# Shaping a minibinder against an Arthrobacter metalloprotease

The target is a metalloprotease from Arthrobacter, and the sequence shown may be a single domain of it.

Target sequence: MKLIIFRGGGFAGMVARTELDAKSLPRDDAKTFASEIARANLRDEPPPVPEKSWPDAQHYELCLEESGPTLNVRYSEESLPEDVRLLMAWVDGRPERVESIGP

The site combines an exposed strand (E99 to G102), a hydrophobic patch (F11, M14, A16) and a loop carrying K52, W54 and D56. Other charged residues include E77, E78, R85 and D92. The binder has 71 residues, arranged as an N-terminal loop and two helices.

Starting design: SLIADGWTREELIRRLRALIAMKRARIAELERLQRTDRGASRKERVARAKGIAKLRRLIAFLERLLRRALQ

Predicted starting complex, target first:
């Protein structure tokens, strides 16, 4: 199980990439990771809708890789569910994550 | 930990600092409007508050990246 988060918008054309692999986690943290992913209820969503009064609004793409098919979901800042925000916050707190940013 | 694709570490740090400064300036402008725009509707005030919250989350993310780049 691996989660990849792409963040764009508001970064002056840069894209930030955060990756977390459950294999890099202690056993209990890997269970928490799986629980956070399940709670987020990731599924196909409509393309992000730009915020009318916020031209630099962030957008997100989450790629979940499991033993089955890869799941890809996209959110705007406006469409971002709270449980998805909490999943991303949990991943952002992990030292085992790999991060990159670039043009 | 943090990979700077296509930039030197110093270039990444400079770009992150510039982005953070721009976003902080935008928040300051929006906070000023919350205090001074007496003609704004309730909906406009709520939208502005949400925009400030989104910018604060973006800044927190950028500051975390900056801290990792400085390590």

Every structure and outcome here reflects a computational model's reading of the interface, with nothing measured at the bench. Each round edits the working design, the best variant so far, and edits carry forward only when the result ranks better.

## Helix 2 and the N-terminus

Round 1 makes G51E, and the rank is about the same. Glycine in helix 2 only grazes target W54, whereas glutamate rests against it but also comes near the like charge of target E78. Binder L58 loses contact with target Q58. The gain and the costs may cancel, and G51 stays.

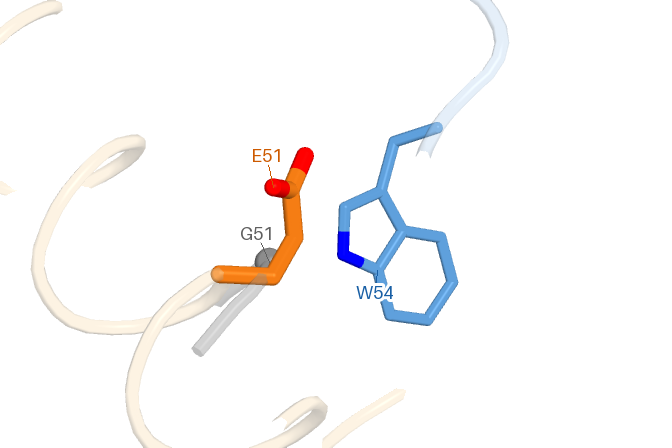
G51E beside target W54, with the old side chain gray, the new one orange and target residues blue, as in every close-up. Each close-up shows one of several predicted models, with close polar atoms joined by dashes; only those that persist from model to model count as bonds in the text.

Round 2, S1K/L55V, leaves predicted binding essentially unchanged. Binder position 1 hydrogen bonds to target E99 through backbone atoms, which lysine supplies as well as serine does. Position 55 in helix 2 has no lasting target contact with either side chain.

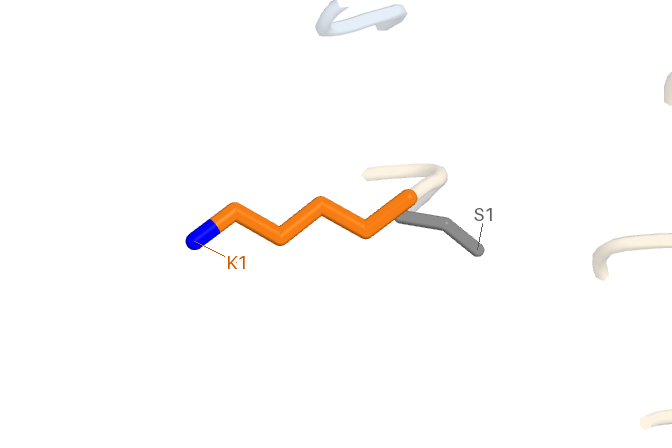
S1K, with no target residue near enough to draw.

Round 3 brings A47R/K54A, which is predicted to strengthen binding. The salt bridge to target E78 moves along helix 2: position 54 gives it up while still touching target E77, and arginine forms it from position 47, previously out of contact. Binder R15 also meets target M14, while R64 and R68 lose some packing. Neither edit can be credited alone, and both enter the working design.

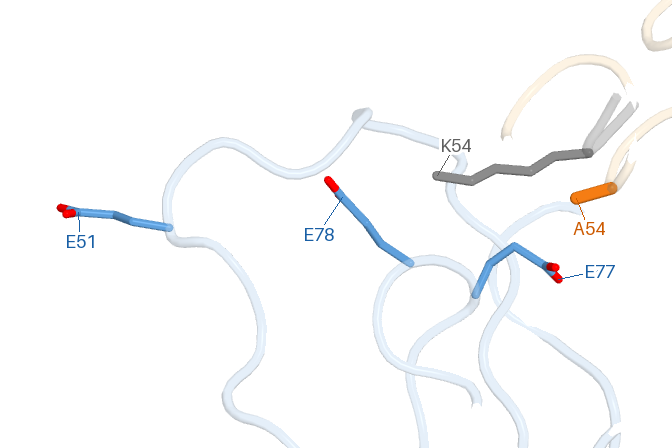
K54A with target E51, E77 and E78.

In round 4, R57Y ranks worse. Binder R57 forms a salt bridge with target E77 while lying against the like-charged target R85. Tyrosine hydrogen bonds to target R7 and D92 and touches R85, M88 and A89, but the bridge disappears, as does binder A54's contact with E77. Pairing with that acid seems to be worth more than the new contacts.

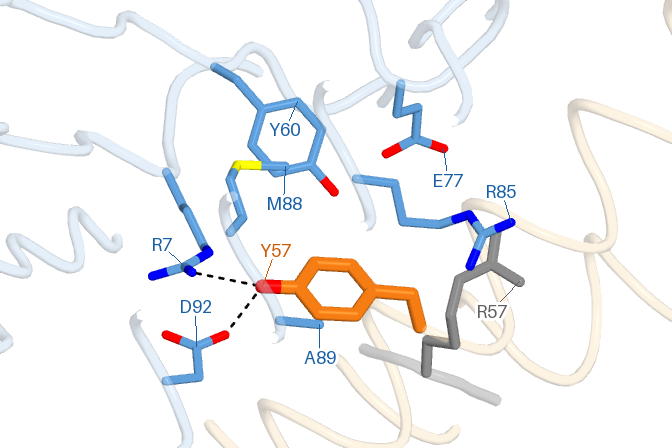
R57Y among target R7, E77, R85, M88, A89 and D92.

## The strand around target E99

Round 5 tries I3N, with no real change in rank. Either residue in this loop position touches target S100 and makes backbone hydrogen bonds to target E99 and I101. Such strand-like pairing probably asks little of the side chain.

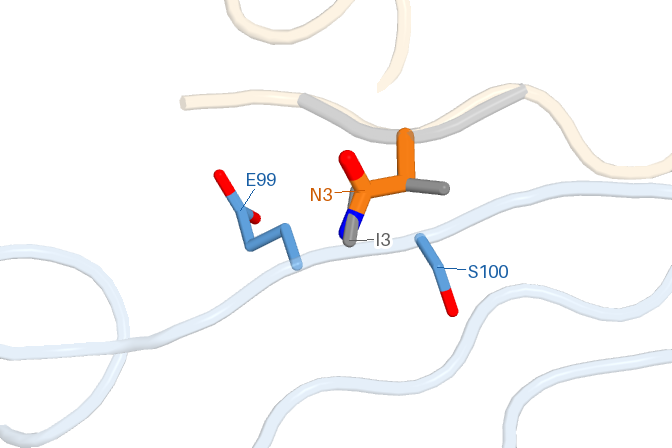
I3N next to target E99 and S100.

R68K, in round 6, ranks level with the working design. Near the end of helix 2, lysine reproduces arginine's salt bridge to target E99 and its proximity to target R97. Either positive side chain appears adequate, and R68 remains.

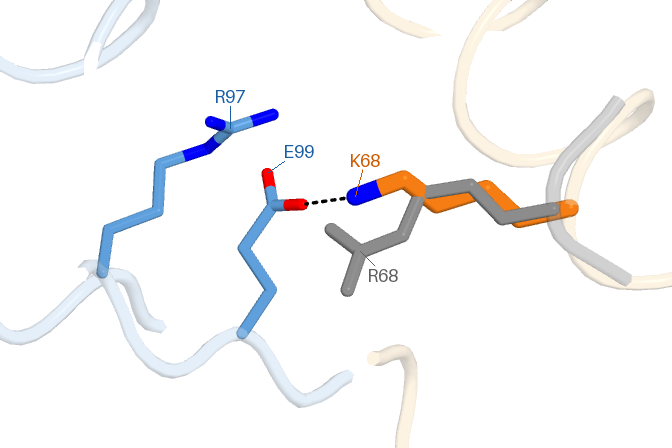
R68K with target R97 and E99.

## The helices facing target W54, F11 and E77

Round 7 returns to G51E, and it ranks better. Glutamate supplies contact with target W54 that glycine lacks, and binder K23 settles against target G10. The background differs from round 1 by A47R/K54A, and the close approach to target E78 is now absent, which may let the packing pay off. An edit's value can depend on its neighbors. E51 is kept.

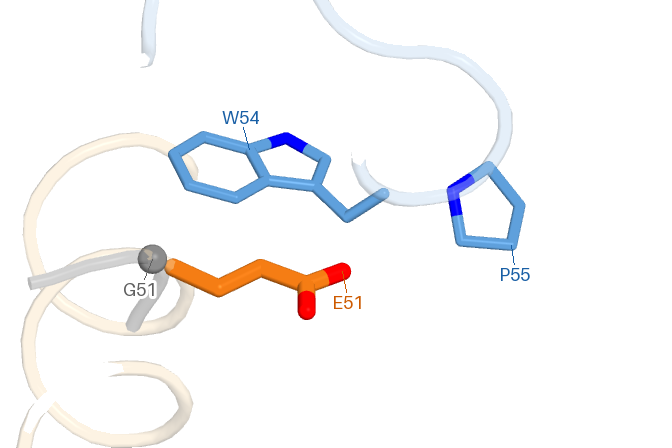
G51E beside target W54 and P55.

Round 8 introduces L58H, and predicted binding holds steady. Leucine in helix 2 touches target F11 and Q58. Histidine keeps the latter contact, leaves F11, and both touches and hydrogen bonds to target E77. Meanwhile binder K23 loses its packing with target G10 and its salt bridge to D56. The exchange looks even, so leucine stays.

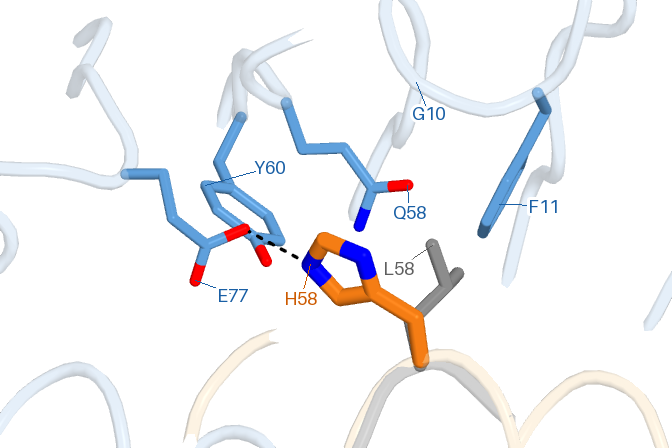
L58H among target G10, F11, Q58, Y60 and E77.

Round 9, L16Y/R47H, ranks far worse. Beforehand, binder L16 in helix 1 only brushes target I101, and binder R47 skims target K52, W54 and E78. The variant cannot be placed reliably on the target, so there are no new contacts to explain the drop or to assign it to either edit.

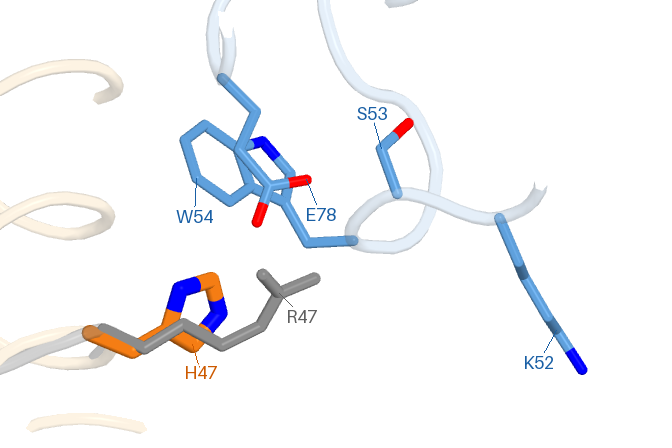
R47H laid onto the earlier design's pose, with target K52, S53, W54 and E78.

The K23R/R57W pair in round 10 is predicted to weaken binding. In helix 1, arginine keeps lysine's salt bridge to target D56 but loses the packing and the hydrogen bond at the backbone of target G10. Tryptophan at 57 still lies against target R85 but cannot form a salt bridge with E77. That loss echoes round 4, though either edit could be responsible.

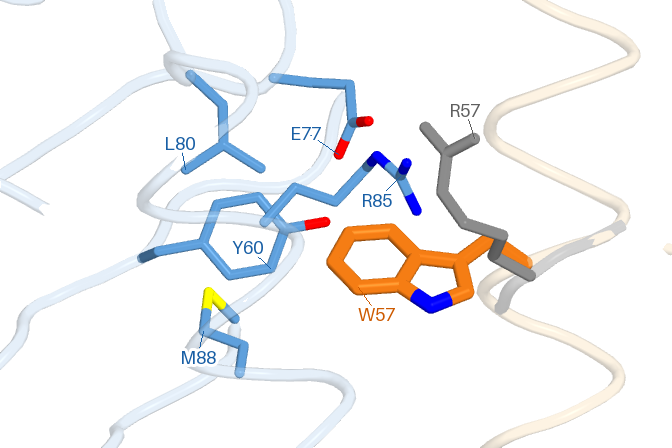
R57W with target Y60, E77, L80, R85 and M88.

With L58Q in round 11, the design ranks better. The binder's glutamine leaves target F11, stays against the target's own Q58 and hydrogen bonds to target E77. Binder K23 shifts its packing from target G10 to F11 and loses its bridge to D56. A flexible amide may suit this polar spot, but histidine made a similar hydrogen bond without benefit, so the contacts do not fully explain the gain. L58Q carries forward.

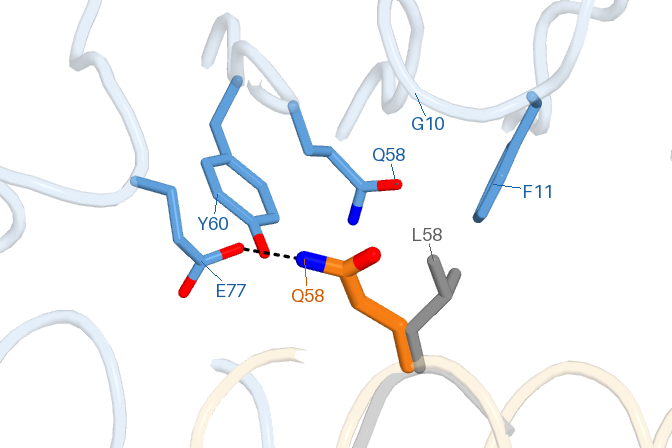
L58Q among target G10, F11, Q58, Y60 and E77.

Round 12 makes F61Q, and weaker binding is predicted. The phenylalanine ring in helix 2 covers target R7, F11 and A16, whereas glutamine retains only R7. The hydrogen bond from binder Q58 to target E77 also goes, and binder R68 trades its salt bridge with target E99 for a hydrogen bond to that residue's backbone. A polar amide is probably a poor cover for this hydrophobic patch.

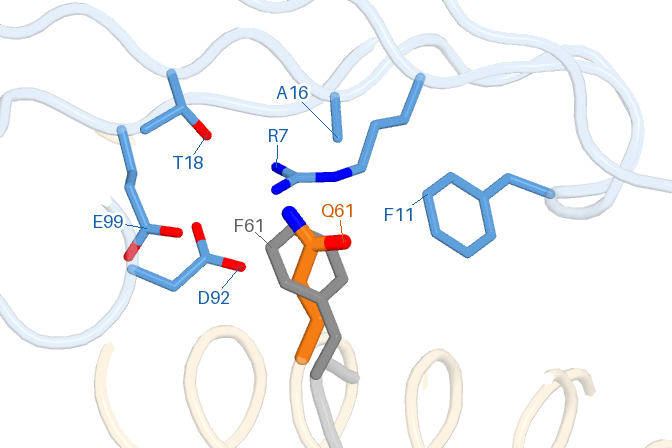
F61Q with target R7, F11, A16, T18, D92 and E99.

Round 13 reverses a charge with R57E and ranks worse. Glutamate gains a salt bridge to target R85, but now faces target E77 as a like charge instead of a partner. Of these oppositely charged neighbors, E77 appears to be the more valuable to satisfy.

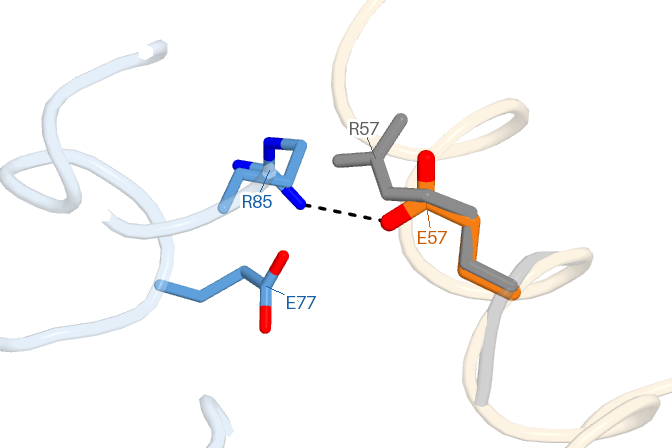
R57E with target E77 and R85.

Round 14 combines L19A/E51F and is predicted to strengthen binding. Where glutamate touches only target W54, phenylalanine spreads across W54, D56 and A57. In helix 1, alanine gives up leucine's contact with target F11 and just grazes M14. Binder L16 now meets target M14, and binder R26 forms a salt bridge with target D56. A broad ring plausibly fits the W54 loop well, although its effect cannot be separated from that of L19A. Both join the working design.

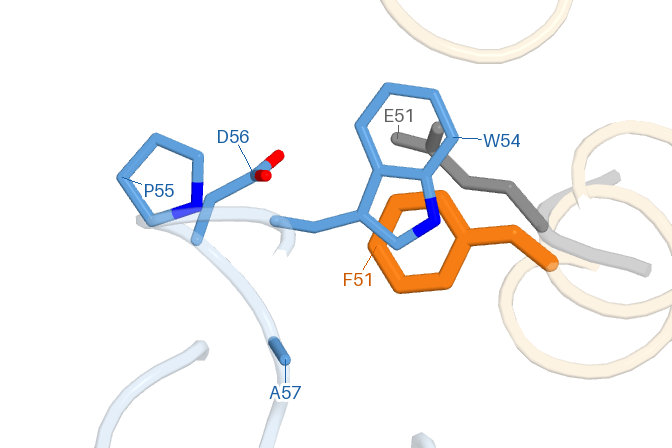
E51F beside target W54, P55, D56 and A57.

In round 15, L16I/R57E ranks worse. Isoleucine preserves the contact with target M14. Glutamate loses the bridge to target E77 and hardly reaches R85, while binder R47 and Q58 lose their bonds to target E78 and E77, respectively. Given round 13, R57E is the likelier cause.

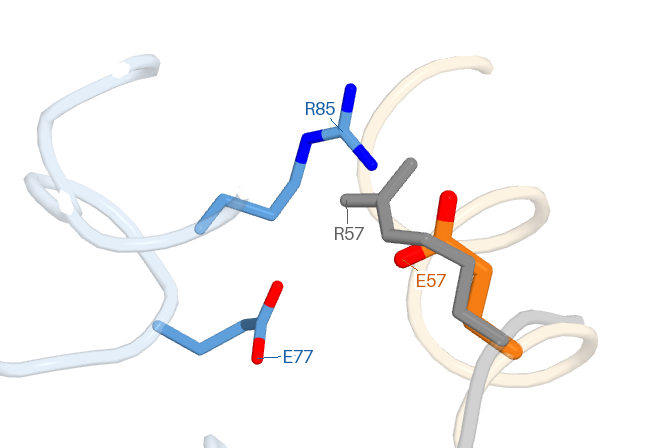
R57E near target E77 and R85.

## The binder's loop and the target's W54 loop

Round 16, D5G/R47P, is predicted to weaken binding. Binder D5 only skims target I101 to P103, and glycine has no lasting contact there. Binder R47 has more to lose: a salt bridge to target E78, a hydrogen bond to the backbone of K52, and packing with K52 and W54. Proline supplies none of these, and binder R48 and F51 lose contacts too. Lacking a backbone NH, proline may also disturb helix 2, though D5G could share the blame.

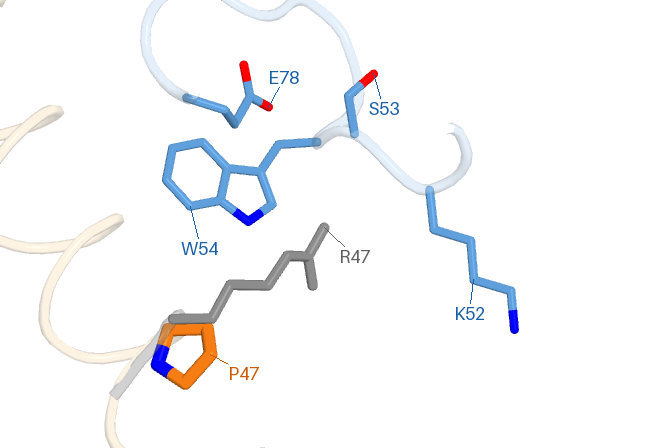
R47P with target K52, S53, W54 and E78.

Round 17 tests I3F/F51H, and the rank scarcely moves. Position 3 loses its backbone pairing with target E99 and I101, but binder L2 and A4 take up backbone bonds to I101, suggesting that the loop can shift to compensate. Histidine at 51 keeps target W54 while losing D56 and A57. Neither edit is kept.

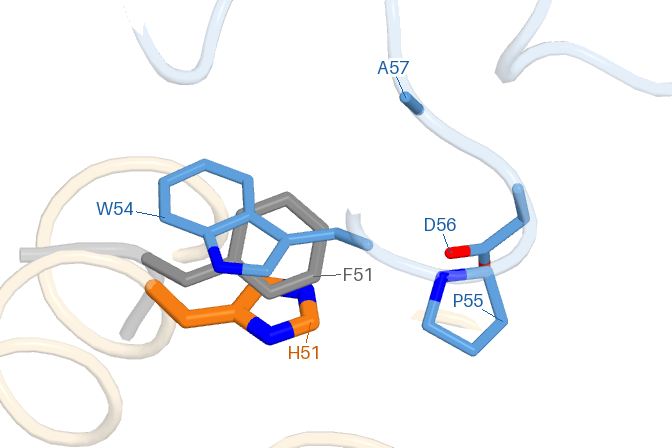
F51H beside target W54, P55, D56 and A57.

## The whole interface

The best design comes from round 14 and ranks far better than the start, from which it differs by L19A/A47R/G51F/K54A/L58Q.

Final design: SLIADGWTREELIRRLRAAIAMKRARIAELERLQRTDRGASRKERVRRAKFIAALRRQIAFLERLLRRALQ

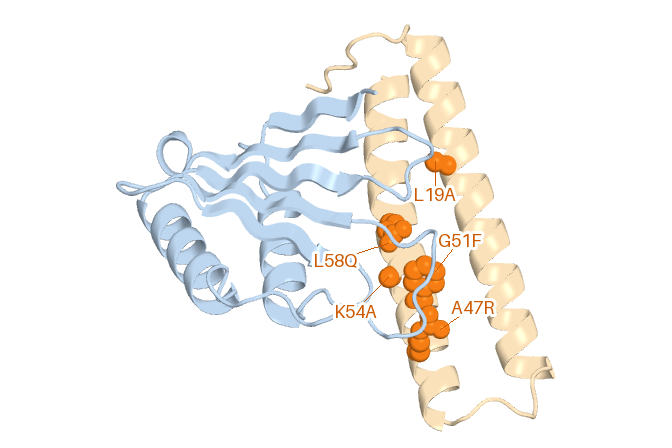
The final complex, with the target pale blue, the binder pale orange and side chains that differ from the start as orange spheres.

The predictions favor a binder that answers the target's acidic pair from helix 2: arginine at 47 for target E78, and arginine at 57 with glutamine at 58 for target E77. With R47 present, alanine suffices at 54. They also favor phenylalanine at 61 over target F11 and A16, and a side chain at 51 that reaches target W54, phenylalanine in the best design.

In that design, binder K23 hydrogen bonds to the backbone of target G10, while binder W7, L12, L16 and L62 add hydrophobic contact. The binder's loop pairs with the target strand through its backbone and tolerates varied side chains at 1 and 3. Positive charges at binder 64 and 68 meet target E99.

The clearest things to avoid, by these predictions, are an acidic or aromatic residue at 57 and a polar amide in place of the ring at 61. Histidine or proline at 47, tyrosine at 16, arginine at 23 and glycine at 5 also warrant caution, although each appears only alongside another edit.